Researcher: The target is a Zn-dependent protease from Actinomycetes, possibly just one domain: MMEQRYETYERARLFFELRDPAEAARILEPLAEEQPGNRTVIELLGRAYFHSAQLSRAEETFRRLVDLDPCNAWAHEVLARTLERQSRPGEAEPFRKLALAMGGKTAY

The starting design is a 68-residue minibinder: HLTPRERRRRNGLNILARILKLVLEAKADGEPRTAALFAAIYLKSFKAIAAEFPSVTPEEVLAFFRAL

Predicted starting complex, target first:
Amino acid sequence: MMEQRYETYERARLFFELRDPAEAARILEPLAEEQPGNRTVIELLGRAYFHSAQLSRAEETFRRLVDLDPCNAWAHEVLARTLERQSRPGEAEPFRKLALAMGGKTAY
Amino acid sequence: HLTPRERRRRNGLNILARILKLVLEAKADGEPRTAALFAAIYLKSFKAIAAEFPSVTPEEVLAFFRAL
């Protein structure tokens, strides 16, 4: 069971690295549903949605990541970037401020 | 001289203090929804940091905030 989930995750990561984020997302969706608190799975799923231009799903996924890992500067940065790609920079600004407060990079 | 663990604790307190500053700035700017967002993140962050460092208190965070 745990070894099977690890192998499933690694297969998704392989497709992501092979520049097929849509396939990575399809593999990760059931895994994220089975393991709603698994930050590693949630993070890669959000990245897969982001890089396959599924921006509404990426935003939802990165909001879950922020809820699970509220001190994670990177999570706030990618949420902000996702909102900016959706032409919502005013909504992104608070998350960029949070990332900076946590020692993260700015958007520049 | 701080140990690595003591440094992580101090860094956690500094993060909490900076988020608290964001809450108060958003309130002062008349942005209550933004202030509520920052407050929710503050509370979740405090819980996460206090789970690792049970000695952390709101009073100590306020002390760090006042030193900003």
């Amino acid at each position: 069971m745990m070894e099977q989930r690890y192998e499933t995750y690694e297969r998704a990561r392989l497709f992501f690295e092979l520049r097929d984020p849509a396939e990575a997302a399809r593999i990760l969706e059931p895994l994220a549903e089975e393991q709603p608190g698994n930050r590693t799975v949630i993070e890669l799923l959000g990245r897969a949605y982001f890089h396959s231009a599924q921006l509404s799903r990426a935003e939802e996924t990165f909001r879950r990541l922020v809820d699970l890992d509220p001190c994670n500067a990177w999570a706030h940065e990618v949420l902000a970037r996702t909102l900016e790609r959706q032409s919502r920079p005013g909504e992104a600004e608070p998350f960029r401020k949070l990332a900076l407060a946590m020692g993260g990079k700015t958007a520049y | 001289h701080l140990t690595p663990r003591e440094r992580r604790r101090r860094n956690g307190l500094n993060i909490l203090a900076r988020i608290l500053k964001l809450v108060l700035e958003a309130k002062a700017d008349g942005e209550p929804r933004t202030a509520a967002l920052f407050a929710a993140i503050y509370l979740k962050s405090f819980k996460a940091i206090a789970a690792e460092f049970p000695s952390v208190t709101p009073e100590e965070v306020l002390a760090f905030f006042r030193a900003l």

Where do they meet?

Modeller: Every structure and outcome here is a computed prediction, not a measurement. The site is largely helical. From binder helix 1, I15 rests on target M102, I19 on target L98, and L22 on target K97 and L98, while R18 touches target A101 and hydrogen-bonds to its backbone.

From binder helix 2, T34 meets target P94, L37 covers target P94 and F95, F38 spans target P94, K97 and L98, and I41 touches target L98. Binder K44 forms a salt bridge with target D67 and lies against target P70, and binder I49 meets target C71.

Researcher: Is binding stronger or weaker with the binder substitutions L22K/F38E/I41P?

Modeller: Much weaker, by prediction, with no reliable placement on the target. All three original residues touched target L98. Two charges on a nonpolar patch and a proline within a helix could each hurt, but their effects are mixed here.

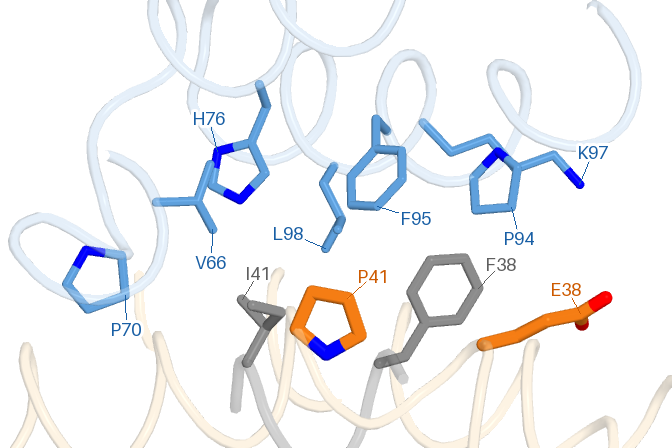
F38E/I41P overlaid on the earlier pose near target P94, K97 and L98, with old side chains gray, new ones orange and target residues blue. Each close-up shows one of several predicted models, with close polar atoms joined by dashes; the text follows the consensus of the predictions, so the two can differ.

Researcher: Would I19R be a gain or a loss?

Modeller: A large predicted loss. Isoleucine sat against target L98, and the arginine design finds no dependable pose. A long, charged side chain probably suits that leucine surface poorly.

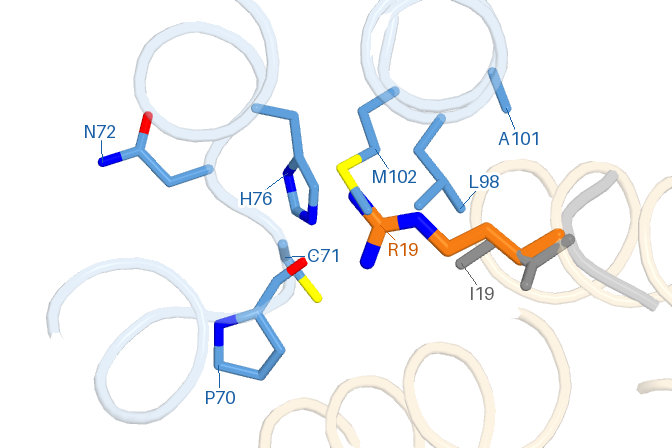
I19R overlaid on the earlier pose near target L98, A101 and M102.

Researcher: Suppose I15F/L22W/F38Y were present. Would this be a poorer binder?

Modeller: Yes, a far poorer one is expected, and its placement is uncertain. These positions covered target M102 and the patch of P94, K97 and L98. Extra bulk may crowd the interface, though no single substitution can be blamed.

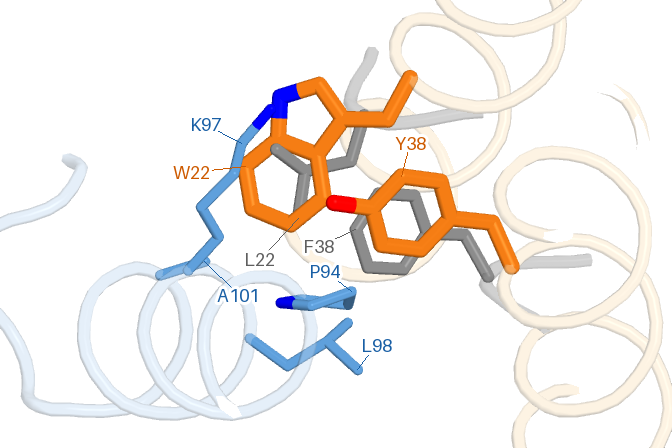
F38Y and L22W beside target P94, K97, L98 and A101.

Researcher: What would you expect L22F alone to do to binding?

Modeller: Probably weaken it. Leucine fitted against target K97 and L98, whereas phenylalanine yields no clear bound arrangement. Both are hydrophobic, so shape or size seems to matter.

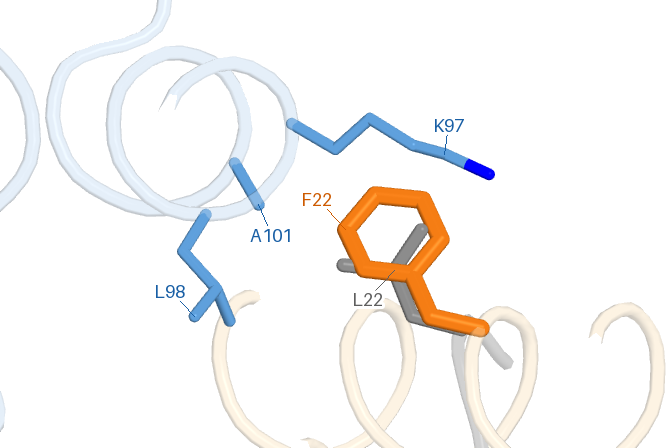
L22F beside target K97, L98 and A101.

Researcher: Is complex formation favoured or disfavoured by L37N?

Modeller: Strongly disfavoured in the prediction, leaving the pose unresolved. Leucine covered the rings of target P94 and F95, for which a polar amide is probably a poor partner.

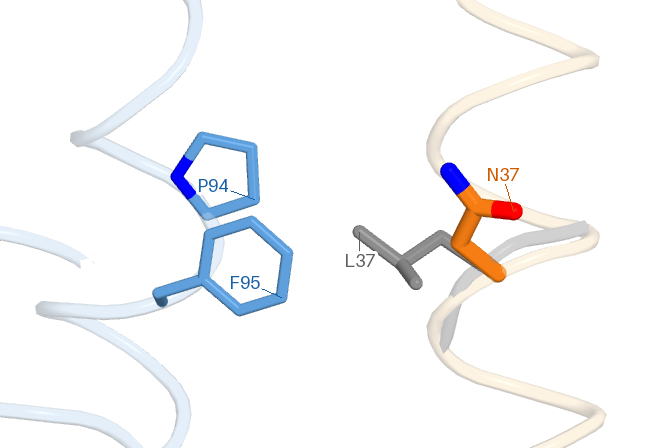
L37N beside target P94 and F95.

Researcher: Give me a call on L22N: keep, cut, or indifferent?

Modeller: Cut; predicted binding worsens greatly, and no trustworthy complex emerges. Asparagine presumably cannot replace leucine's nonpolar contact with target L98 and the hydrocarbon stem of target K97.

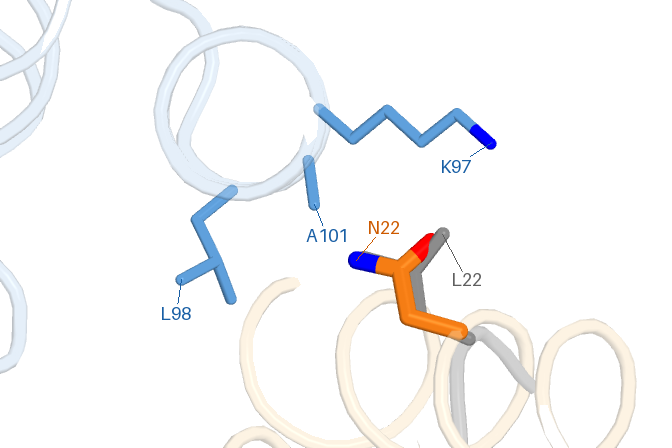
L22N overlaid on the earlier pose near target K97, L98 and A101.

Researcher: And L22H: stronger or weaker?

Modeller: Far weaker as modelled, again without a settled pose. Histidine brings both a ring and polarity to where leucine met target K97 and L98, which may be why it costs more than phenylalanine.

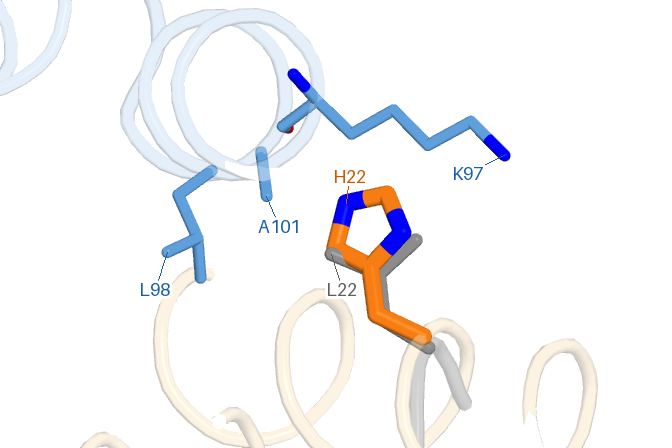
L22H overlaid on the earlier pose near target K97, L98 and A101.

Researcher: Would L37A be a gain or a loss?

Modeller: A heavy computed loss, with no reliable placement. Alanine is nonpolar and suits helices, but is probably too short to cover target P94 and F95 as leucine did.

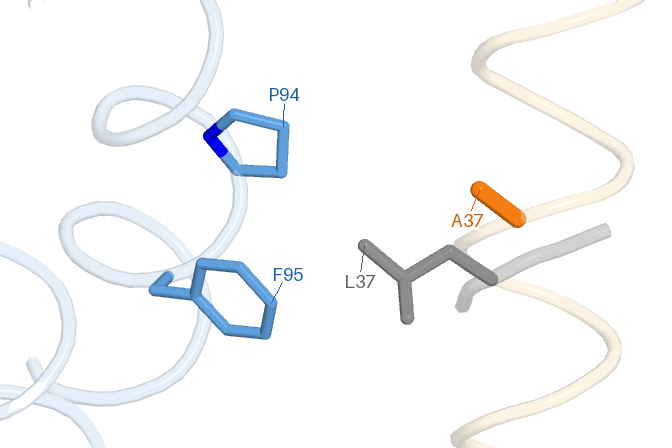
L37A beside target P94 and F95.

Researcher: With I41T, would the design bind more poorly?

Modeller: No, it is predicted to bind better, and becomes the current lead. Threonine touches target L98 just as isoleucine did. It is similarly branched but smaller and more polar, and may fit more comfortably, though the contacts don't explain the gain.

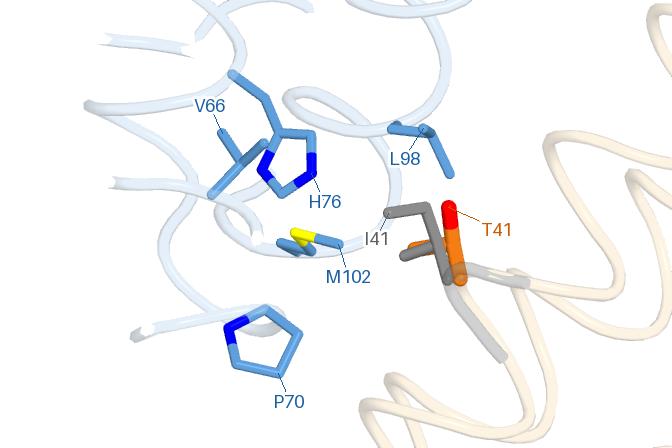
I41T among target V66, P70, H76, L98 and M102.

Researcher: What should adding R18P to that lead do?

Modeller: Probably weaken binding greatly. Proline still touches target A101, but the backbone hydrogen bond disappears and binder I15 loses target M102. Binder L37 gains contact with target P94 relative to the lead, as does binder I49 with target Y108. Proline may distort helix 1 and shift the interface.

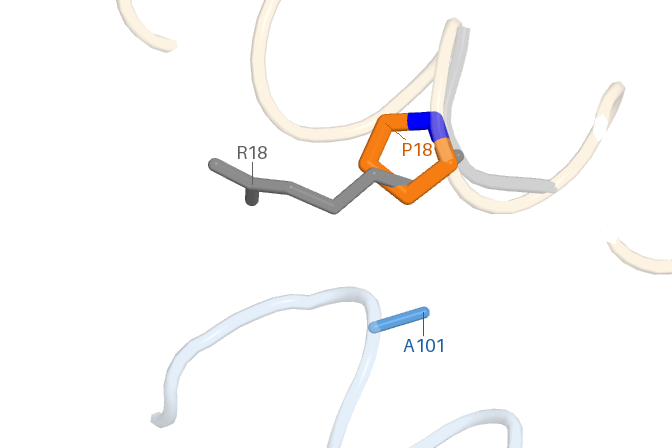
R18P beside target A101.

Researcher: Does L2E/R7M/F53Y favour or disfavour the complex?

Modeller: Neither; predicted binding is about the same, so the lead stands. Binder positions 2 and 53 lie in loops and 7 in helix 1, and none holds a steady target contact before or after.

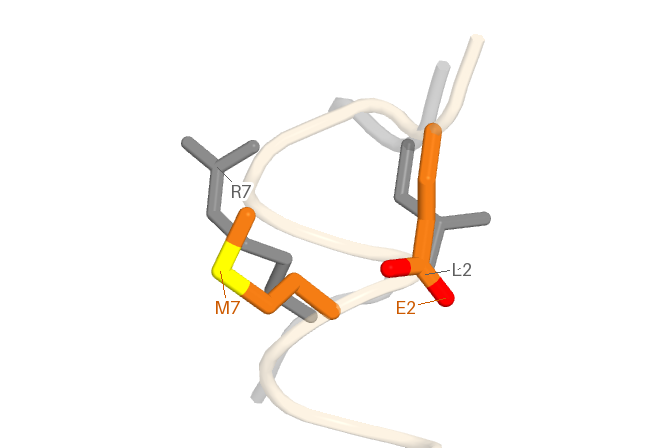
L2E and R7M, with no target residue close enough to draw.

Researcher: Keep, cut, or indifferent on F38Y alone?

Modeller: Indifferent; modelled binding is about level, and phenylalanine stays. Tyrosine retains target P94 and L98 but loses target K97, while binder L37 picks up target P94. The shared aromatic ring seems sufficient.

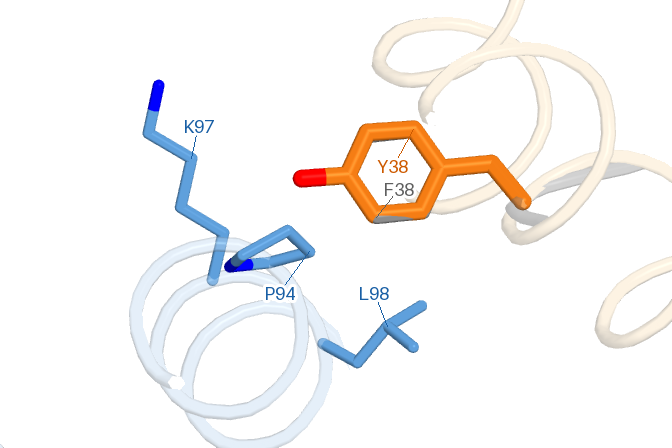
F38Y beside target P94, K97 and L98.

Researcher: Stronger or weaker with R18H/F38D/K44L?

Modeller: Much weaker, as computed, with no convincing pose. The design gives up the arginine bonded to target A101, the ring over target P94 and L98, and the lysine paired with target D67. Any of these losses could contribute.

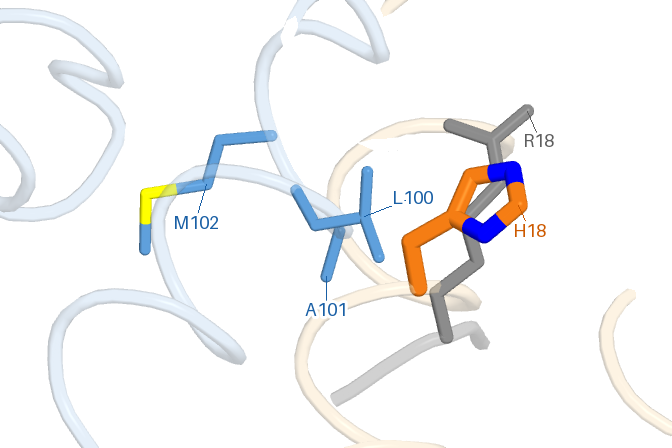
R18H overlaid on the earlier pose near target L100, A101 and M102.

Researcher: Is I19H a gain or a loss?

Modeller: A large expected loss, and the binder's position becomes uncertain. As with arginine, a bulkier polar group replaces isoleucine against target L98, suggesting a need for compact, nonpolar contact.

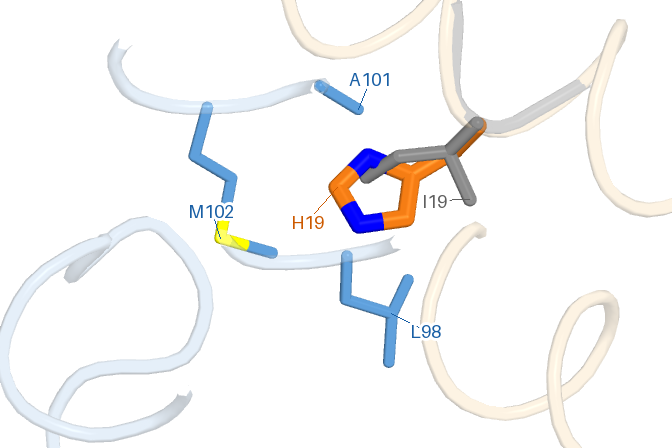
I19H overlaid on the earlier pose near target L98, A101 and M102.

Researcher: Suppose A39E were present. Would binding suffer?

Modeller: No, it is predicted to improve greatly, so A39E joins I41T in the current lead. Neither side chain at this helix 2 position steadily touches the target, so contacts offer no explanation. An effect on the binder's own fold or charge is possible.

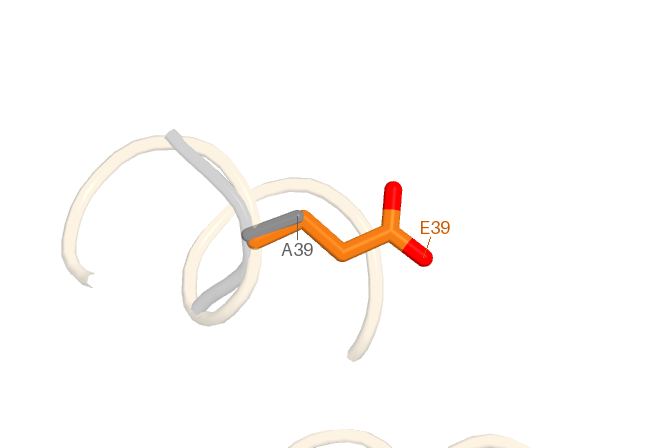
A39E, with no target residue close enough to draw.

Researcher: What would you expect from I15K?

Modeller: Probably weaker binding. Lysine still reaches target M102, so no lost contact accounts for it. A flexible, charged chain may cover methionine less well than isoleucine does.

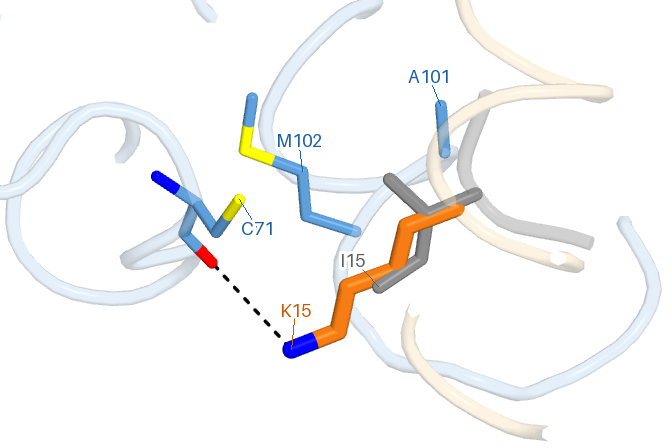
I15K beside target C71, A101 and M102.

Researcher: Is the complex favoured or disfavoured by S45A/A63R/F65Y?

Modeller: Favoured, by prediction, and all three enter the current lead. In binder helix 2, S45 grazed target P70, C71 and M102, and alanine brushes only the first two. Binder positions 63 and 65, in helix 3, make no steady target contact either way. Alanine may stabilize its helix, but the credit cannot be divided.

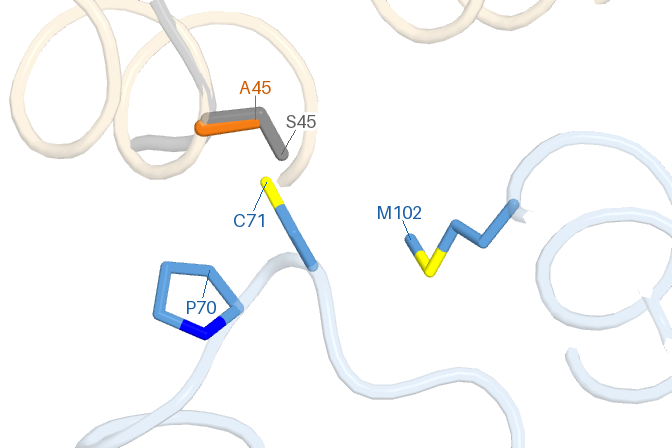
S45A beside target P70, C71 and M102.

Researcher: Your call on I15R: keep, cut, or indifferent?

Modeller: Cut; computed binding worsens. Arginine preserves the contact with target M102, as lysine did, again suggesting that a long, positive side chain serves less well there than isoleucine.

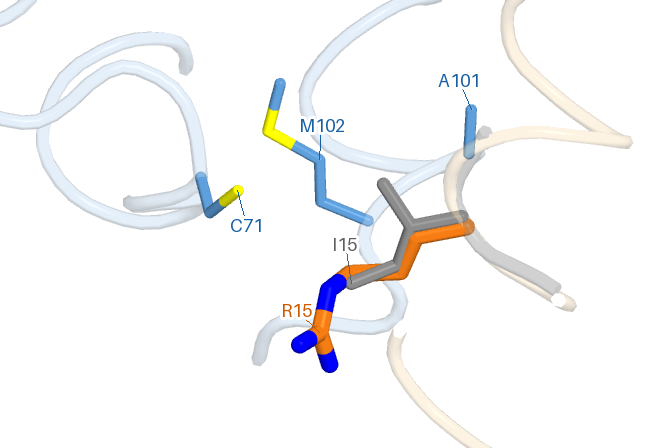
I15R beside target C71, A101 and M102.

Researcher: Which design ranks highest overall?

Modeller: The one carrying A39E/I41T/S45A/A63R/F65Y, with a confidently modelled interface and far better predicted binding than the start: HLTPRERRRRNGLNILARILKLVLEAKADGEPRTAALFEATYLKAFKAIAAEFPSVTPEEVLRFYRAL

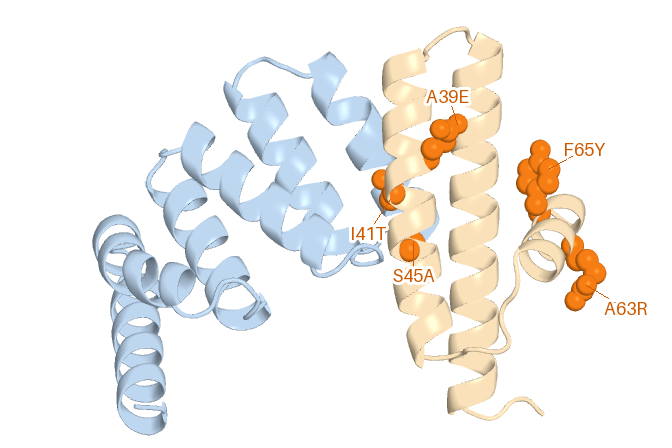
The whole final complex, with the target pale blue, the binder pale orange and side chains that differ from the start as orange spheres.

Researcher: So what does this target want from a binder?

Modeller: The predictions favour closely fitting nonpolar cover over target P94, F95, L98 and M102. On the binder, that means isoleucine at 15 and 19, leucine at 22 and 37, and an aromatic ring at 38, either phenylalanine or tyrosine. Threonine is preferred to isoleucine at 41.

The best design also retains binder R18, bonded to the backbone of target A101, and binder K44, paired with target D67, although neither bond's value is isolated. Beyond the main contacts, the predictions favour binder E39 and, as a group, A45, R63 and Y65.

On the binder, they argue against positive charge at 15, bulky polar residues at 19, rings or polar groups at 22, small or polar side chains at 37, and proline at 18 within helix 1.